Minibinder variants against tRNA-specific adenosine deaminase

The target is tRNA-specific adenosine deaminase: MQTQNFSAEDEQFMRRAMQLAHQAELEGEVPVGAVLVRDGQIIAEGWNRSIITHDATAHAEIQVLRKAGQVVENYRLVDTTLYVTLEPCPMCAGALLHSRVRRIVFGAPDLKAGAAGTVLNLFESEAAYHYAQIEKGLLESECREQLQQFFRRRRQEIKEAKRQQQTDGGNQSETTSE

The starting binder is: SEAEELNERLEEVETEELINMSYDDLQYELQFFIMGLNDEELQDFYAANGTETKVDLYNALWEQVREIRAQQ

The predicted pose of the binder on its target:
């Protein structure tokens, strides 16, 4: 059982991550967003861009880690906290360990690929040569609802496109009957 | 019964939509279905599927969704 007492500052950073997830949504991507914080300041931001960039590795976390490395001019991102709206997958968990991110806070768990405690926990692996504190559930229902609304909207778009296809077919039949 | 309960809990999604949705969309919808179960409902699904965790339940129900798709 995990009970977390998140600060107002933690909530502020996760809400920023949710704004970035919305940016992913505007680009037709699954809405996942992330921010990396050091000393109370955001040093990098990112959102999911796998489809638009044709890059299977372009998850929010990876985008953040790449930007942060440029900002600090070091791949070791010590004493940082990552806030991400969806639990990291195995790829991102490995990248976070390599980057020495100290604290990882995620919103919604991932029942398919969550590698920070849901499906597996790479941060507790013997191969993990860096300790990272995992904290889950920050704005969990809001992060989950953001994902739900995205997929609900896509479902409605598919339904509407099918209705238009049936209507266009009928109009063509009527206009060519003469 | 388990298929009926899954379909009932996904009642905002028509059968035709289930057939035509992408794999990724279906996987997210199934996750949200499971995450929305209260404790009593969750225990019922655990018993019906021989599972003890939400992850195992997800995988069990995902196989049922895939079977429904394969029948088309």
């Amino acid at each position: 059982m995990q009970t977390q007492n998140f600060s107002a500052e933690d909530e502020q950073f996760m809400r920023r991550a949710m704004q970035l997830a919305h940016q992913a949504e505007l680009e037709g991507e699954v809405p996942v967003g992330a921010v990396l914080v050091r000393d109370g300041q955001i040093i990098a931001e990112g959102w999911n861009r796998s489809i638009i960039t044709h890059d299977a590795t372009a998850h929010a976390e990876i985008q953040v880690l790449r930007k942060a490395g440029q900002v600090v001019e070091n791949y070791r991102l010590v004493d940082t906290t990552l806030y991400v709206t969806l639990e990291p997958c195995p790829m991102c968990a490995g990248a976070l360990l390599h980057s020495r991110v100290r604290r990882i806070v995620f919103g919604a768990p991932d029942l398919k690929a969550g590698a920070a405690g849901t499906v597996l926990n790479l941060f507790e692996s013997e191969a993990a040569y860096h300790y990272a504190q995992i904290e889950k559930g920050l704005l969990e229902s809001e992060c989950r609802e953001q994902l739900q609304q995205f997929f609900r909207r896509r479902r409605q778009e598919i339904k509407e496109a099918k209705r238009q296809q049936q209507t266009d077919g009928g109009n063509q039949s009527e206009t060519t009957s003469e | 019964s388990e298929a009926e309960e899954l379909n009932e809990r996904l009642e905002e999604v028509e059968t035709e939509e289930l057939i035509n949705m992408s794999y990724d969309d279906l996987q997210y919808e199934l996750q949200f279905f499971i995450m929305g179960l209260n404790d009593e409902e969750l225990q019922d699904f655990y018993a019906a599927n021989g599972t003890e965790t939400k992850v195992d339940l997800y995988n069990a129900l995902w196989e049922q969704v895939r079977e429904i798709r394969a029948q088309q």

All effects on binding are estimated from computed structures, and none has been tested by experiment.

1. Problem: How does E2M, in the binder's first helix, compare with the starting baseline? Solution: It ranks about the same. Neither glutamate nor methionine keeps a lasting contact with the target, which may be why removing the charge matters little. The edit is dropped.

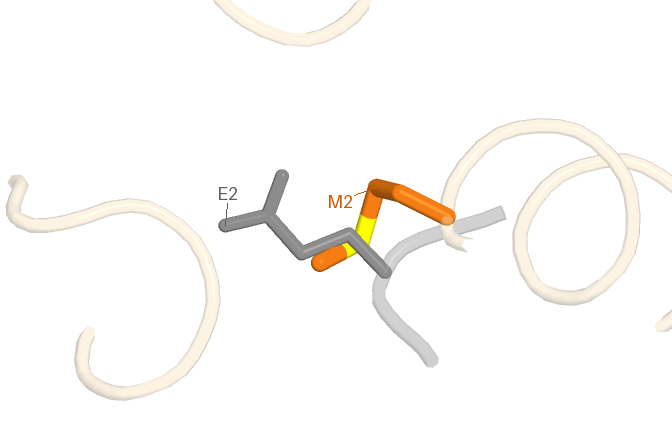
The binder's E2M edit is shown with the old side chain gray and the new one orange; target residues, blue when present, are too distant to appear. Here and below, any dashes link polar atoms that lie close in one sampled model; the text goes by what most predictions agree on, which may be fewer bonds.

2. Problem: What follows from D24M and F32R in the second helix? Solution: The pair ranks worse and is dropped. Binder D24 only grazes target K112, whereas F32 lies against target R144, L147 and Q148. Arginine would bring positive charge to a partly hydrophobic site already flanked by arginines. That is a plausible cost, but the variant has no reliably modeled placement in which to check either edit.

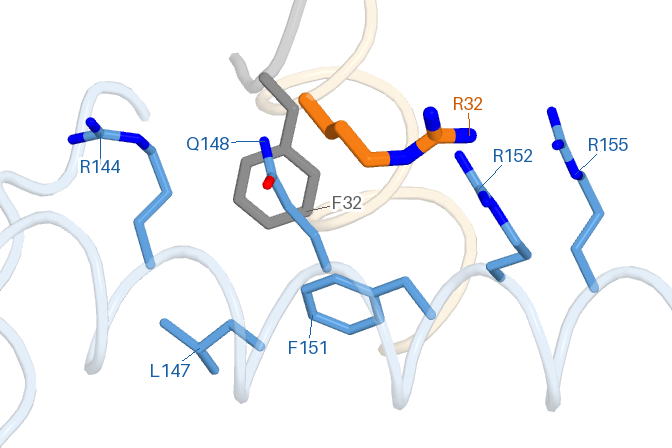
F32R is shown with target R144, L147, Q148, F151, R152 and R155.

3. Problem: How does the binder fare with R9F in the first helix and Y28G in the second? Solution: It ranks better, and both edits enter the baseline. Binder position 9 has no stable target contact before or after. Glycine gives up the tyrosine's packing against target V30 and F151, while binder E29 gains packing against target R155. Removing the ring may let the helix settle differently, though neither edit is tested alone.

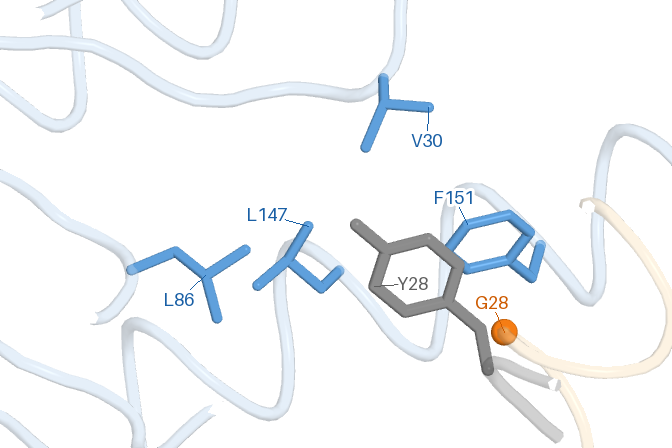
Y28G is shown with target V30, L86, L147 and F151.

4. Problem: What is the effect of D24V with F32Q in the second helix? Solution: The design ranks worse, so the baseline stands. Binder position 24 remains at the fringe of the interface. F32 rests against target R144, L147, Q148 and F151, but glutamine retains only Q148. Lost hydrophobic packing is the likelier cause, although D24V may contribute.

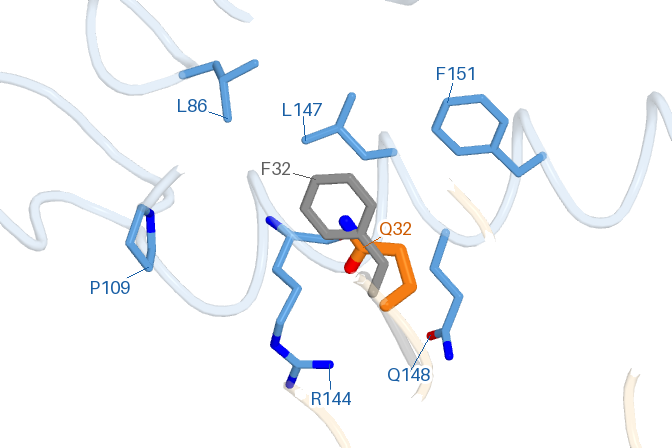
F32Q is shown with target L86, P109, R144, L147, Q148 and F151.

5. Problem: Where do E12D in the first helix and M35L in the second place the design? Solution: It ranks far better and becomes the baseline. Aspartate loses a salt bridge to target R152 but keeps a backbone hydrogen bond with R155. Leucine meets target P109, L111 and R144, just as methionine does, and binder F32 now reaches target L86. The branched, less flexible leucine may fit more snugly, but the contacts neither explain so large a gain nor separate the edits.

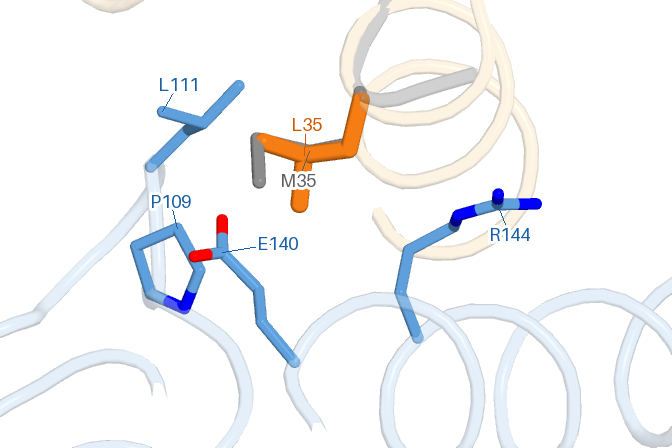
M35L is shown with target P109, L111, E140 and R144.

6. Problem: What does L35E do at that same second-helix position? Solution: It ranks far worse, and leucine stays. Glutamate still touches target L111 and R144, but loses P109 and sits near the negative charge of target E140. Binder F32 also loses target L86. Charge repulsion and poorer hydrophobic packing probably combine here.

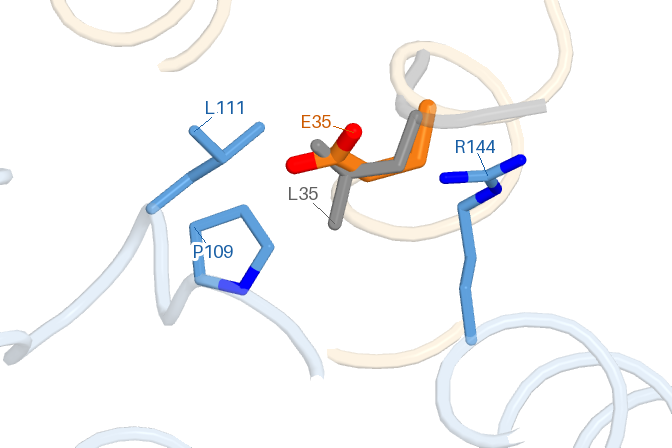
L35E is shown with target P109, L111 and R144.

7. Problem: How do Q27W and F32E, both in the second helix, affect the ranking? Solution: Together they rank worse and are set aside. Binder Q27 touches target K112; tryptophan adds L86, F151 and a hydrogen bond to D110. Glutamate at position 32 forms a salt bridge with target R144 but gives up L86, L147 and F151. The new contacts apparently cannot make up for the missing phenyl ring.

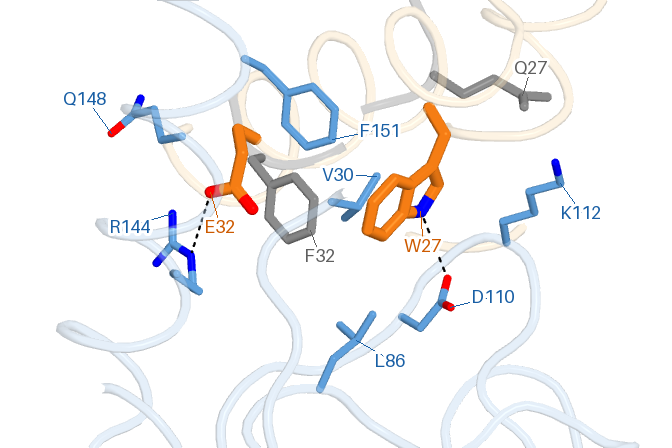
F32E and Q27W are shown with target V30, L86, D110, K112, R144, Q148 and F151.

8. Problem: What happens with the neighboring second-helix edits G28Y and E29D? Solution: The variant ranks worse, leaving the baseline unchanged. Tyrosine again lies against target V30 and F151. Aspartate keeps the salt bridge to target R155 but loses glutamate's packing against F151, R152 and R155. Either the restored bulk or the shorter acid could be responsible; a cost from tyrosine would agree with round 3.

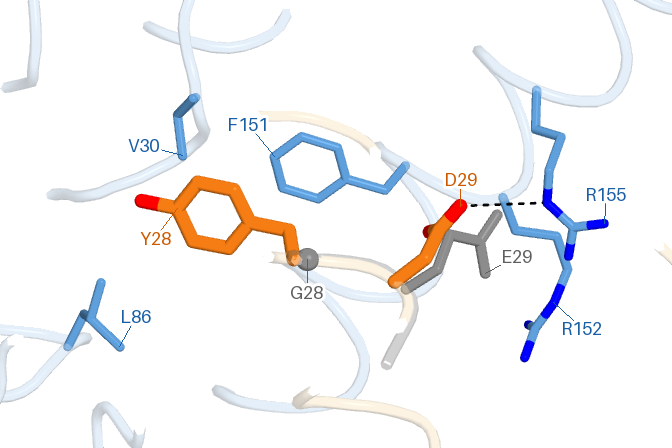
E29D and G28Y are shown with target V30, L86, F151, R152 and R155.

9. Problem: How does S22E, in the loop before the second helix, fare alongside F32W? Solution: This pair ranks far worse and is dropped. Binder position 22 has no lasting target contact in either form. Tryptophan meets the same target residues as phenylalanine, L86, L147, Q148 and F151, but the backbone hydrogen bond with Q148 disappears. The larger ring may fit awkwardly, though its effect is not isolated.

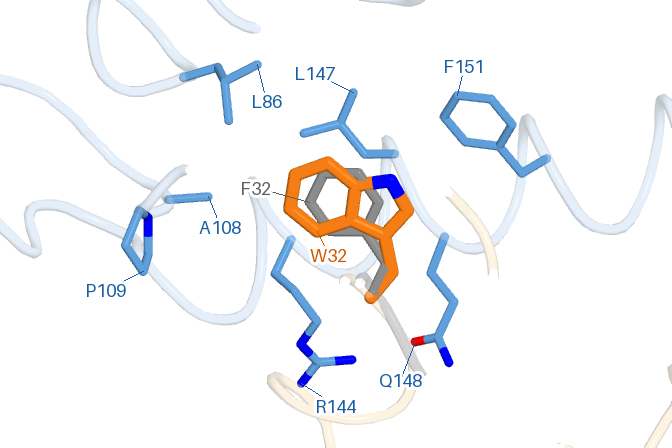
F32W is shown with target L86, A108, P109, R144, L147, Q148 and F151.

10. Problem: What results from pairing the loop edit N20D with E29D? Solution: The ranking is essentially unchanged, and neither edit is kept. Binder D20 turns a glancing contact with target K162 into a salt bridge. D29 again loses packing while holding its bridge to target R155. Gain and loss may cancel, or both may be small, which points more toward tyrosine as the liability in round 8.

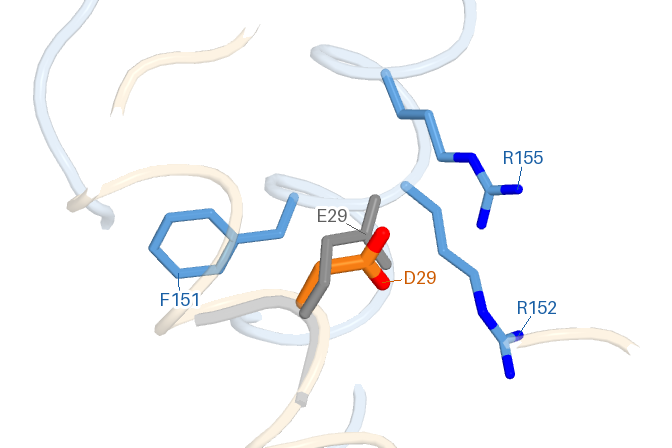
E29D is shown with target F151, R152 and R155.

11. Problem: What does Y23F, early in the second helix, change? Solution: The design ranks about level with the baseline, which keeps tyrosine. Neither ring engages the target consistently, so the hydroxyl seems to have no role at the interface.

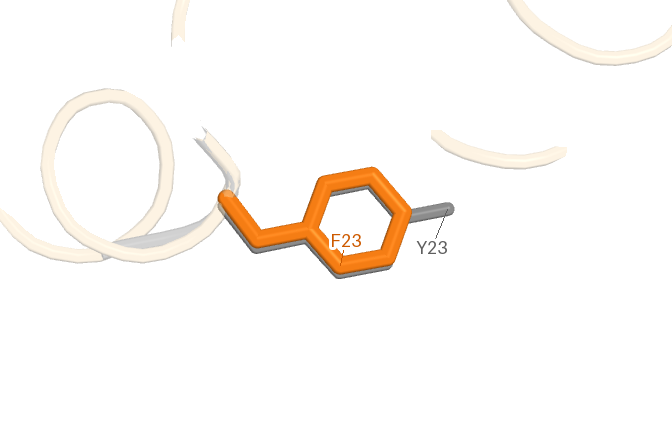
Y23F is shown, with no target residue near enough to draw.

12. Problem: How does F32Y fare on its own? Solution: It ranks worse, so phenylalanine remains. Tyrosine keeps target L147, Q148 and F151 and adds R144, but loses L86 and the backbone hydrogen bond with Q148. The hydroxyl probably shifts the ring away from its hydrophobic seat. Taken with the earlier rounds, this suggests a site sensitive to both size and polarity.

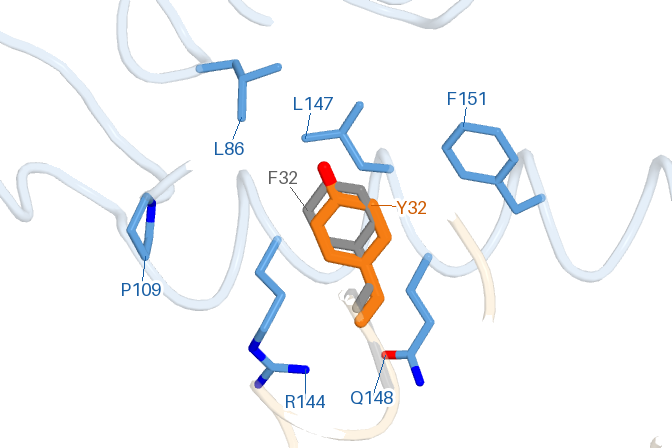
F32Y is shown with target L86, P109, R144, L147, Q148 and F151.

13. Problem: What comes of E16G, in the loop after the first helix? Solution: It ranks better and joins the baseline. Glutamate merely brushes target Q166, whereas glycine makes a backbone hydrogen bond with target K162. The first helix also trades contacts: binder E2 gains target Q148 and R152, E8 replaces E14 in pairing with target K159, and binder D12 and V13 release target R155. Glycine's backbone freedom may permit this rearrangement.

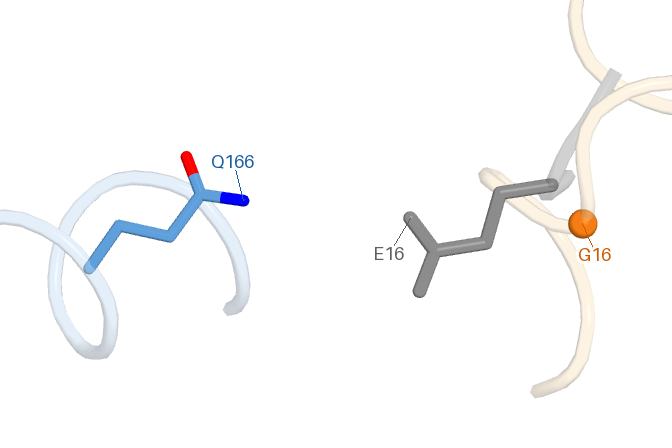
E16G is shown with target Q166.

14. Problem: How does E2M compare on this baseline? Solution: It ranks about the same and is not carried forward. Binder E2 now has a hydrogen bond to target Q148 and a salt bridge with R152, which methionine exchanges for packing against Q148. These polar contacts near the chain's end may be worth little, since water competes for them.

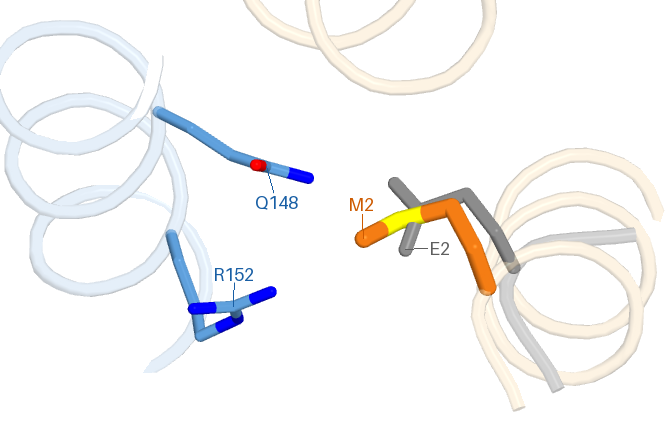
E2M is shown with target Q148 and R152.

15. Problem: What is the outcome of E29D with F33M in the second helix? Solution: The combination ranks better, and both edits are kept. Here aspartate preserves glutamate's packing against target F151 and R155 as well as the R155 salt bridge. Binder position 33 only skims the target with either side chain, while binder E5 gains a bridge to R155. Smaller side chains may make room for the first helix, but neither edit can be credited alone.

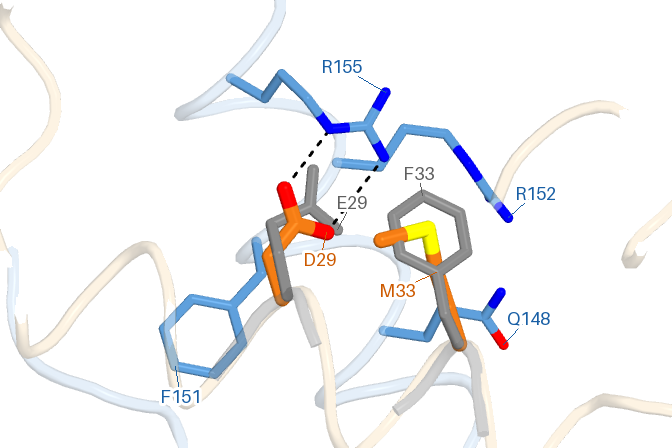
E29D and F33M are shown with target Q148, F151, R152 and R155.

The best design overall carries R9F, E12D, E16G, Y28G, E29D, F33M and M35L. It ranks far better than the start, and its interface is predicted with confidence.

Its sequence is: SEAEELNEFLEDVETGELINMSYDDLQGDLQFMILGLNDEELQDFYAANGTETKVDLYNALWEQVREIRAQQ

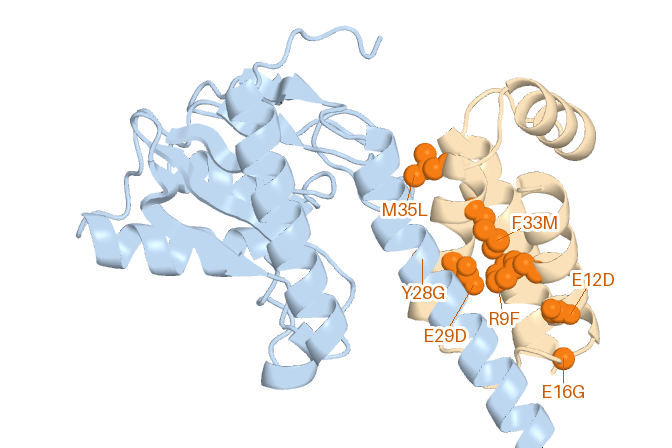
The whole final complex is shown with the target pale blue, the binder pale orange and the side chains that differ from the start as orange spheres.

The predictions favor a hydrophobic center on the binder's second helix. Position 32 is best served by phenylalanine, against target L86, L147, Q148 and F151, and position 35 by leucine, against target P109, L111 and R144. Binder Q31, I34, K54 and Y58 also gather around target L111, with Q31 hydrogen bonding to target D110, and binder V55 covers target T118 and V119. No round varies these supporting residues.

Around that center, the favored design sets acids against a positively charged target helix: binder E5 pairs with target R152 and R155, E8 and D12 with K159, E17 with K162, D25 with R154, and D29 with R155. The predictions also favor glycine at binder loop position 16 and, less certainly, at position 28.

They argue against an acid at binder position 35 and against charged, polar or larger replacements for F32, although only tyrosine is tested there alone. An added salt bridge or a larger ring does not by itself promise stronger predicted binding, especially when the central packing is disturbed.